Nanobody designs against an HMA domain-containing protein from Actinomycetes

Target sequence: MGTIEYTVTGMTCTSCERHVRDEIGRIAGVTGVKVDHRTGRLAVTADAASGAADVNAVDFDAAVLAAVDEAGYSAARS

Starting nanobody, numbered sequentially along the chain: QVQLQESGGGLVQAGGSLRLSCAASGNLADLLLVGWYRQAPGKEREFVAAISRKLRIFYADSVKGRFTISRDNAKNTVYLQMNSLKPEDTAVYYCASIVNNYWGQGTQVTVSS

Modelled complex:
Amino acid sequence: MGTIEYTVTGMTCTSCERHVRDEIGRIAGVTGVKVDHRTGRLAVTADAASGAADVNAVDFDAAVLAAVDEAGYSAARS
Amino acid sequence: QVQLQESGGGLVQAGGSLRLSCAASGNLADLLLVGWYRQAPGKEREFVAAISRKLRIFYADSVKGRFTISRDNAKNTVYLQMNSLKPEDTAVYYCASIVNNYWGQGTQVTVSS
Repeated sequence: MGTIEYTVTGMTCTSCERHVRDEIGRIAGVTGVKVDHRTGRLAVTADAASGAADVNAVDFDAAVLAAVDEAGYSAARS
Repeated sequence: QVQLQESGGGLVQAGGSLRLSCAASGNLADLLLVGWYRQAPGKEREFVAAISRKLRIFYADSVKGRFTISRDNAKNTVYLQMNSLKPEDTAVYYCASIVNNYWGQGTQVTVSS
């Protein structure tokens, strides 16, 4: 189980956090999401068995960034 | 449930080009992130490229500048244009819905020297 941190820009409220959490939660293997609109911090915890164990995996980053885009915001690896 | 079907694989000389297609059985626009992986004999499956529903594009370093991924929602298809092919690109290429972990059956690409 690994936790990867991202910086999200564009969030202004707690409902923004819910949208990000909901989209990232749809990613296979994600077991935890912490997001704070005030700091822009996003921490995503993933199950090692899902193929997301490699915290440097480009495809996992792509999934997270795509999910944040879908919620209406932008993310980059911290 | 969405099914993915690859086509366009084959034998090509080094320096050549090939275009792979990935047709979706359901609505491609419902898939957040679709991409390509490849697996050579005796090696682990590796990420190649992906394109999001909002058209954000991701490439592995080994293919940047040579491969182009695109998405045509009207044709319900994702494409991988592979240029300047090298023997080390030889592999079975798989289309995948990365967020949902759905996979196609694969198409063989063989690049001869």

Every structure here is a prediction, and every binding outcome is inferred from those structures rather than measured.

1. N101G, in CDR3, leaves predicted binding essentially unchanged. N101 only grazes target A28, and glycine makes no lasting contact, so the asparagine seems to contribute little. The starting design remains the current lead.

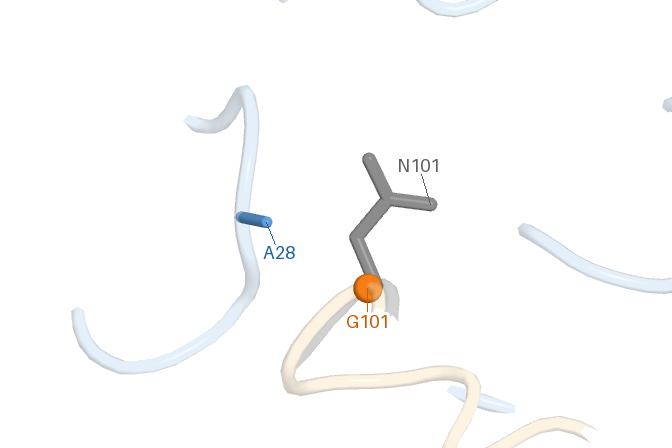
N101G beside target A28, with the old side chain in gray, the new one in orange and target residues in blue. Here and below, any dashes link polar atoms that lie close in one sampled model; some don't hold up in repeat predictions, and the text doesn't count them.

2. L33R/K54Q is predicted to destabilize the complex severely, with no reliable pose. In the current lead, L33 in CDR1 rests on the helical target residues A62 and A63. K54 in CDR2 lies against target D69 and E70 and hydrogen-bonds to the D69 backbone. Arginine puts a charge on a nonpolar patch and glutamine removes one beside acids, so either could be responsible.

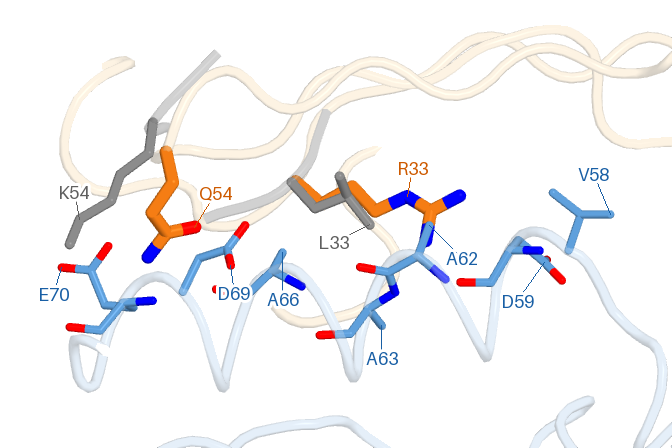
L33R/K54Q laid onto the earlier pose, near target A62, A63, D69 and E70.

3. L33F/F58Y is predicted to bind far worse, and the model cannot place it confidently. The nanobody's F58, in CDR2, normally covers target A62 and L65, next to the L33 site. Both mutations add bulk, which may crowd the helix, but their effects cannot be separated.

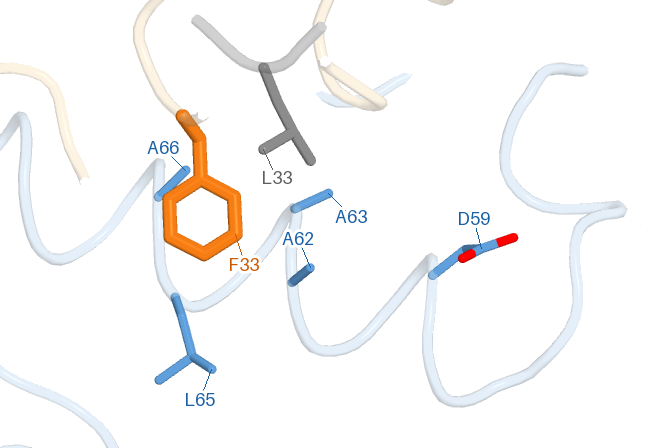
L33F near target A62, A63 and A66.

4. With L32M/L33M, predicted binding is greatly reduced and the pose becomes uncertain. L32 in CDR1 ordinarily contacts target A66, A67 and E70. Methionine keeps both positions nonpolar, so hydrophobicity alone appears insufficient, and leucine's branched shape may matter at one or both.

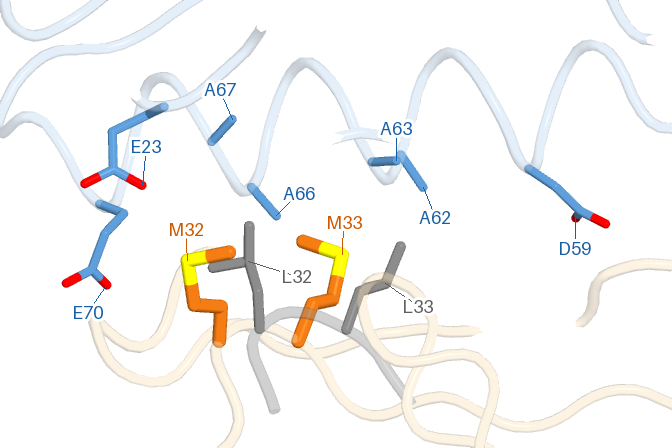
L32M/L33M near target A62, A63, A66, A67 and E70.

5. F58L is predicted to bind worse. Where the ring sits against target A62 and L65, leucine only brushes target V58 and A62. Other contacts shift too: framework F47 leaves target D59, R56 moves from target L65 toward D69, and R53 approaches the like-charged target R26. A new hydrogen bond from K54 to the target E70 backbone does not make up the difference. The ring probably helps seat its neighbors as well as covering the helix.

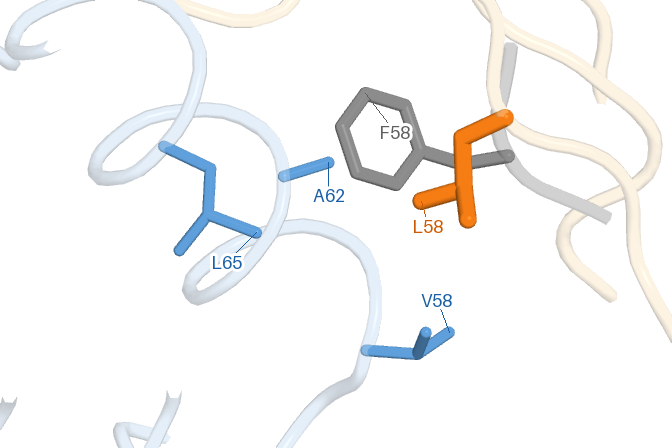
F58L with target V58, A62 and L65.

6. L32R/N101T is about level with the current lead by the score and is not kept. R32 preserves leucine's contacts and adds a salt bridge and backbone hydrogen bond with target E23, but also comes close to target R26. Attraction and repulsion may cancel. T101, like the asparagine, scarcely reaches target A28.

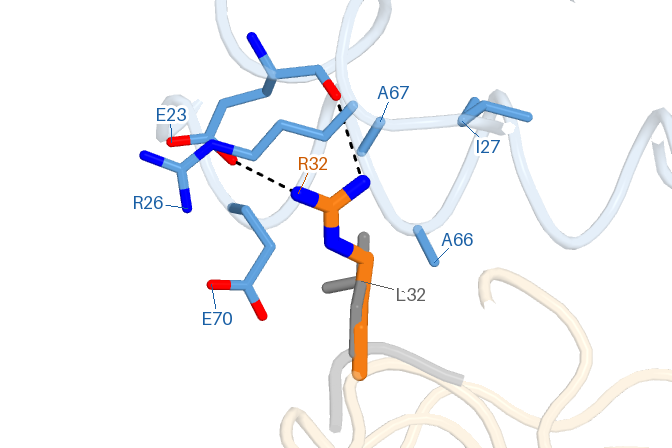
L32R with target E23, R26, A66, A67 and E70.

7. R56M, in CDR2, is predicted to stabilize the complex and becomes the current lead. Arginine lies on target L65 and forms a salt bridge with D69, while methionine packs against both. The salt bridge is therefore dispensable in the model. A flexible, uncharged chain may suit the leucine surface better and cost less to strip of water.

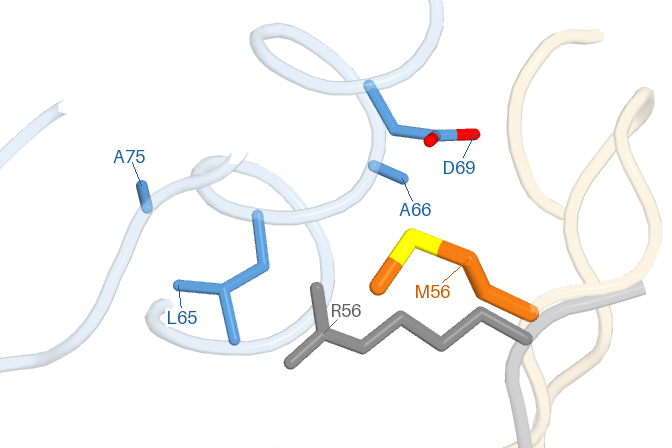
R56M with target L65 and D69.

8. L32F/F58L is far inferior by the score and yields no dependable pose. It repeats the loss of the ring over target A62 and L65, already unfavorable in design 5. A rigid ring at position 32 may add a poor fit over target A66 and A67, although it is not tested alone.

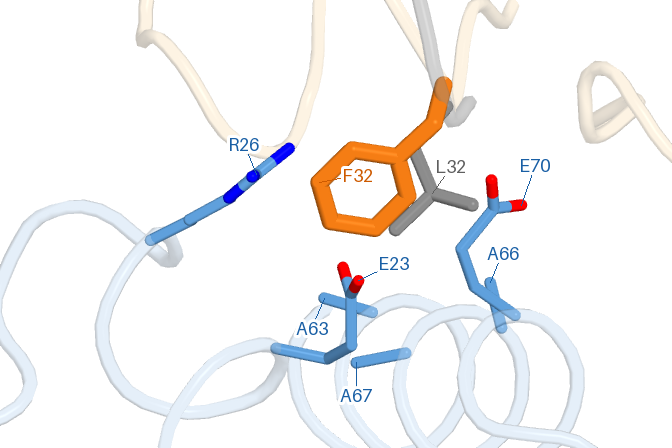
L32F near target A66, A67 and E70.

9. For L32D/S52I/K54N/V99I, predicted binding falls sharply, and no convincing complex forms. V99 in CDR3 normally contacts target I27 and pairs backbone to backbone with A28 in the same loop, while S52 in CDR2 just reaches target A66. Isoleucine enlarges both. D32 would bring an acid near target E70 as N54 removes a positive charge, so repulsion and crowding are both plausible.

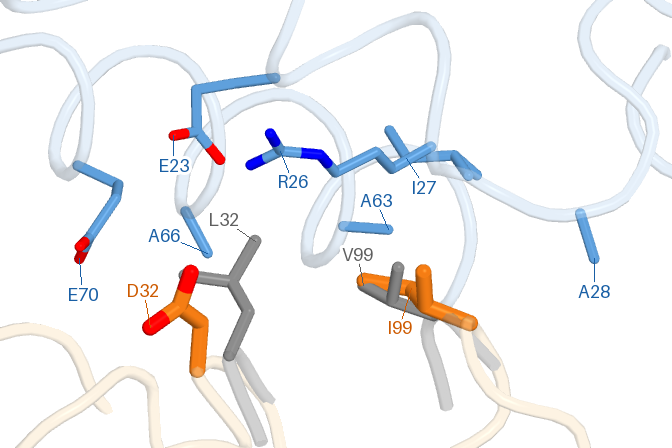
V99I and L32D laid onto the earlier pose, near target I27, A28, A66 and E70.

10. L32N/V99T/N100M/N101M improves predicted binding, and all four mutations enter the current lead. N32 gives up target A67 and E70 but stays on A66 and hydrogen-bonds to its backbone, while L33 also gains contact with A66. T99, similar in shape to valine, keeps target I27 and the A28 backbone bond and adds R26. In CDR3, M100 lightly touches target R26 and A28, where asparagine had no steady contact, and M101 settles against A28. The gain cannot be assigned to any one mutation.

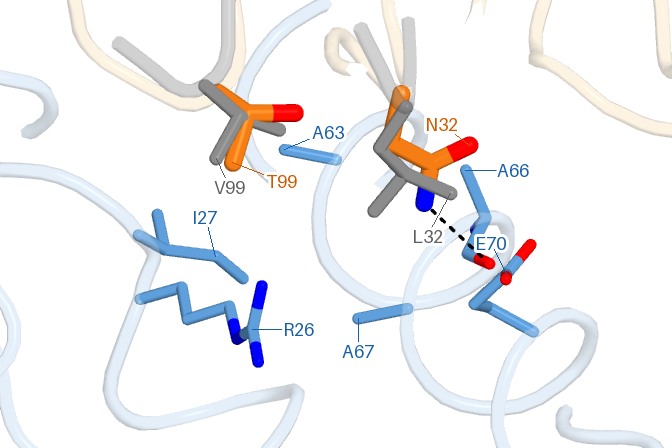
V99T and L32N with target R26, I27, A66, A67 and E70.

11. N32G/R53K/K54R/T99R is predicted to destabilize the complex greatly, leaving its arrangement unresolved. Glycine removes the side chain on target A66, and R99 puts a long, positive chain near target R26. The CDR2 swaps preserve charge but alter reach, which could disturb R53's salt bridge to target E70 or K54's backbone bond to D69.

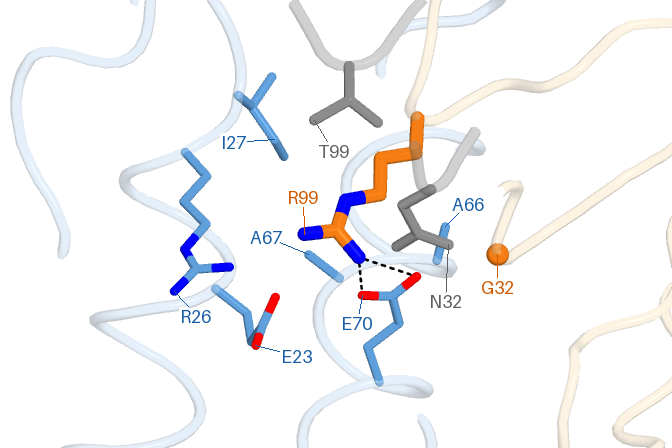
T99R and N32G near target R26, I27 and A66.

12. L33Q/S52A/F58L/M100P is predicted to bind much worse and has no trustworthy pose. Glutamine places a polar group on target A62, A63 and A66, and the F58 ring is lost again. These seem likelier causes than trimming the marginal S52 contact, though proline may also constrain CDR3.

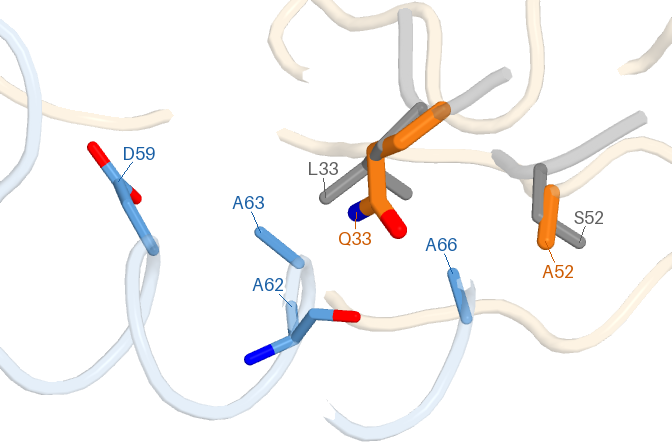
L33Q and S52A near target A62, A63 and A66.

13. Predicted binding is much reduced for S52D/R53G/K54S/M56Q, with no clear docking position. CDR2 loses the positive residues facing target D69 and E70 and gains an acid, while the side chain on target L65 becomes polar. A charge mismatch with the acidic end of the helix is a reasonable, unisolated explanation.

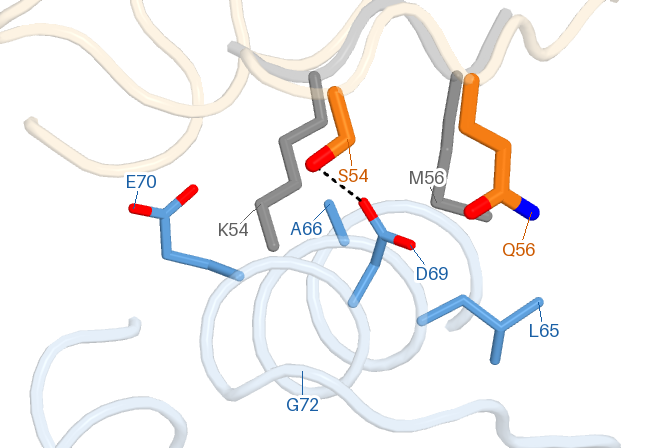
K54S and M56Q near target L65, D69 and E70.

14. M100P is inferior to the current lead by the score. Methionine's faint contacts with target R26 and A28 disappear, and so does the neighboring T99 backbone bond to A28. Farther away, N32 loses its packing on target A66 and K54 on E70. Proline probably bends CDR3 out of register, showing how a residue with little contact can still matter.

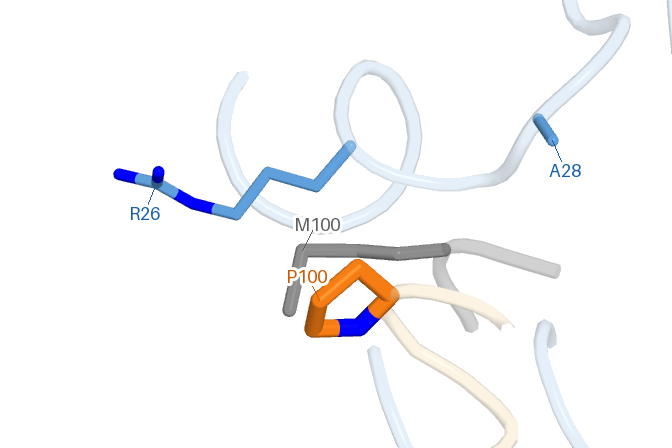
M100P beside target R26 and A28.

15. Y59F/M101K is predicted to bind better and becomes the current lead. Position 101 trades packing on target A28 for a salt bridge with target D59, an acid already engaged by framework Y37 and F47. The nanobody's position 59, in CDR2, has no steady target contact with either ring. The salt bridge is the more evident explanation, but an indirect effect of Y59F remains possible.

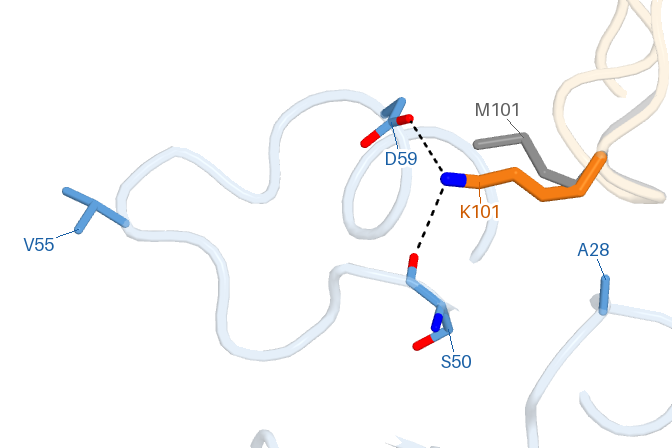
M101K with target A28 and D59.

16. K54N/M56F/F58M/T99L is predicted to weaken binding drastically, and the model finds no settled pose. It shortens and neutralizes the side chain at target D69 and E70, exchanges flexible and aromatic residues around target L65, and enlarges the residue against target I27. Any of these could spoil the fit.

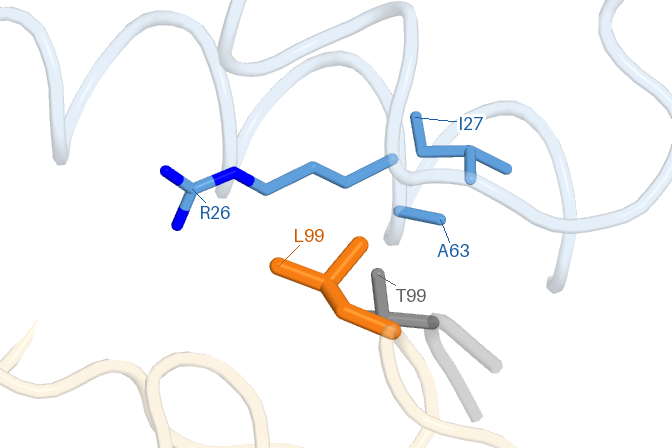
T99L near target R26, I27 and A63.

Design 15 is the best overall, carrying L32N/R56M/Y59F/V99T/N100M/N101K relative to the start. It is predicted to bind far better than the starting nanobody, with a confidently modelled interface.

Final sequence: QVQLQESGGGLVQAGGSLRLSCAASGNLADLNLVGWYRQAPGKEREFVAAISRKLMIFFADSVKGRFTISRDNAKNTVYLQMNSLKPEDTAVYYCASITMKYWGQGTQVTVSS

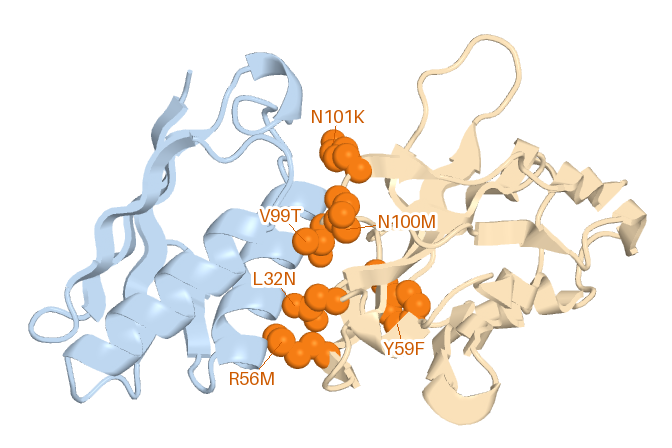
The final complex, with the target in pale blue, the nanobody in pale orange and side chains that differ from the start as orange spheres.

The predictions favor close nonpolar coverage of the target helix around A62, A63, L65 and A66, supplied by the nanobody's L33, F58 and M56. Single mutations support the ring over leucine at 58 and methionine over arginine at 56. Every design replacing L33 fares far worse, though always with other mutations present. Position 32 accommodates leucine, arginine or asparagine, the last bonding to the target A66 backbone.

Around that patch, the favored design meets target acids with positive side chains: R53 at E70, K54 at D69 and E70, and K101 at D59, where Y37, F47 and I98 also pack. In CDR3, compact valine or threonine at 99 rests on target I27 and keeps the backbone bond to A28. The predictions argue against proline at 100 and, less directly because the mutations come in groups, against enlarging 99, replacing K54 or making CDR2 acidic.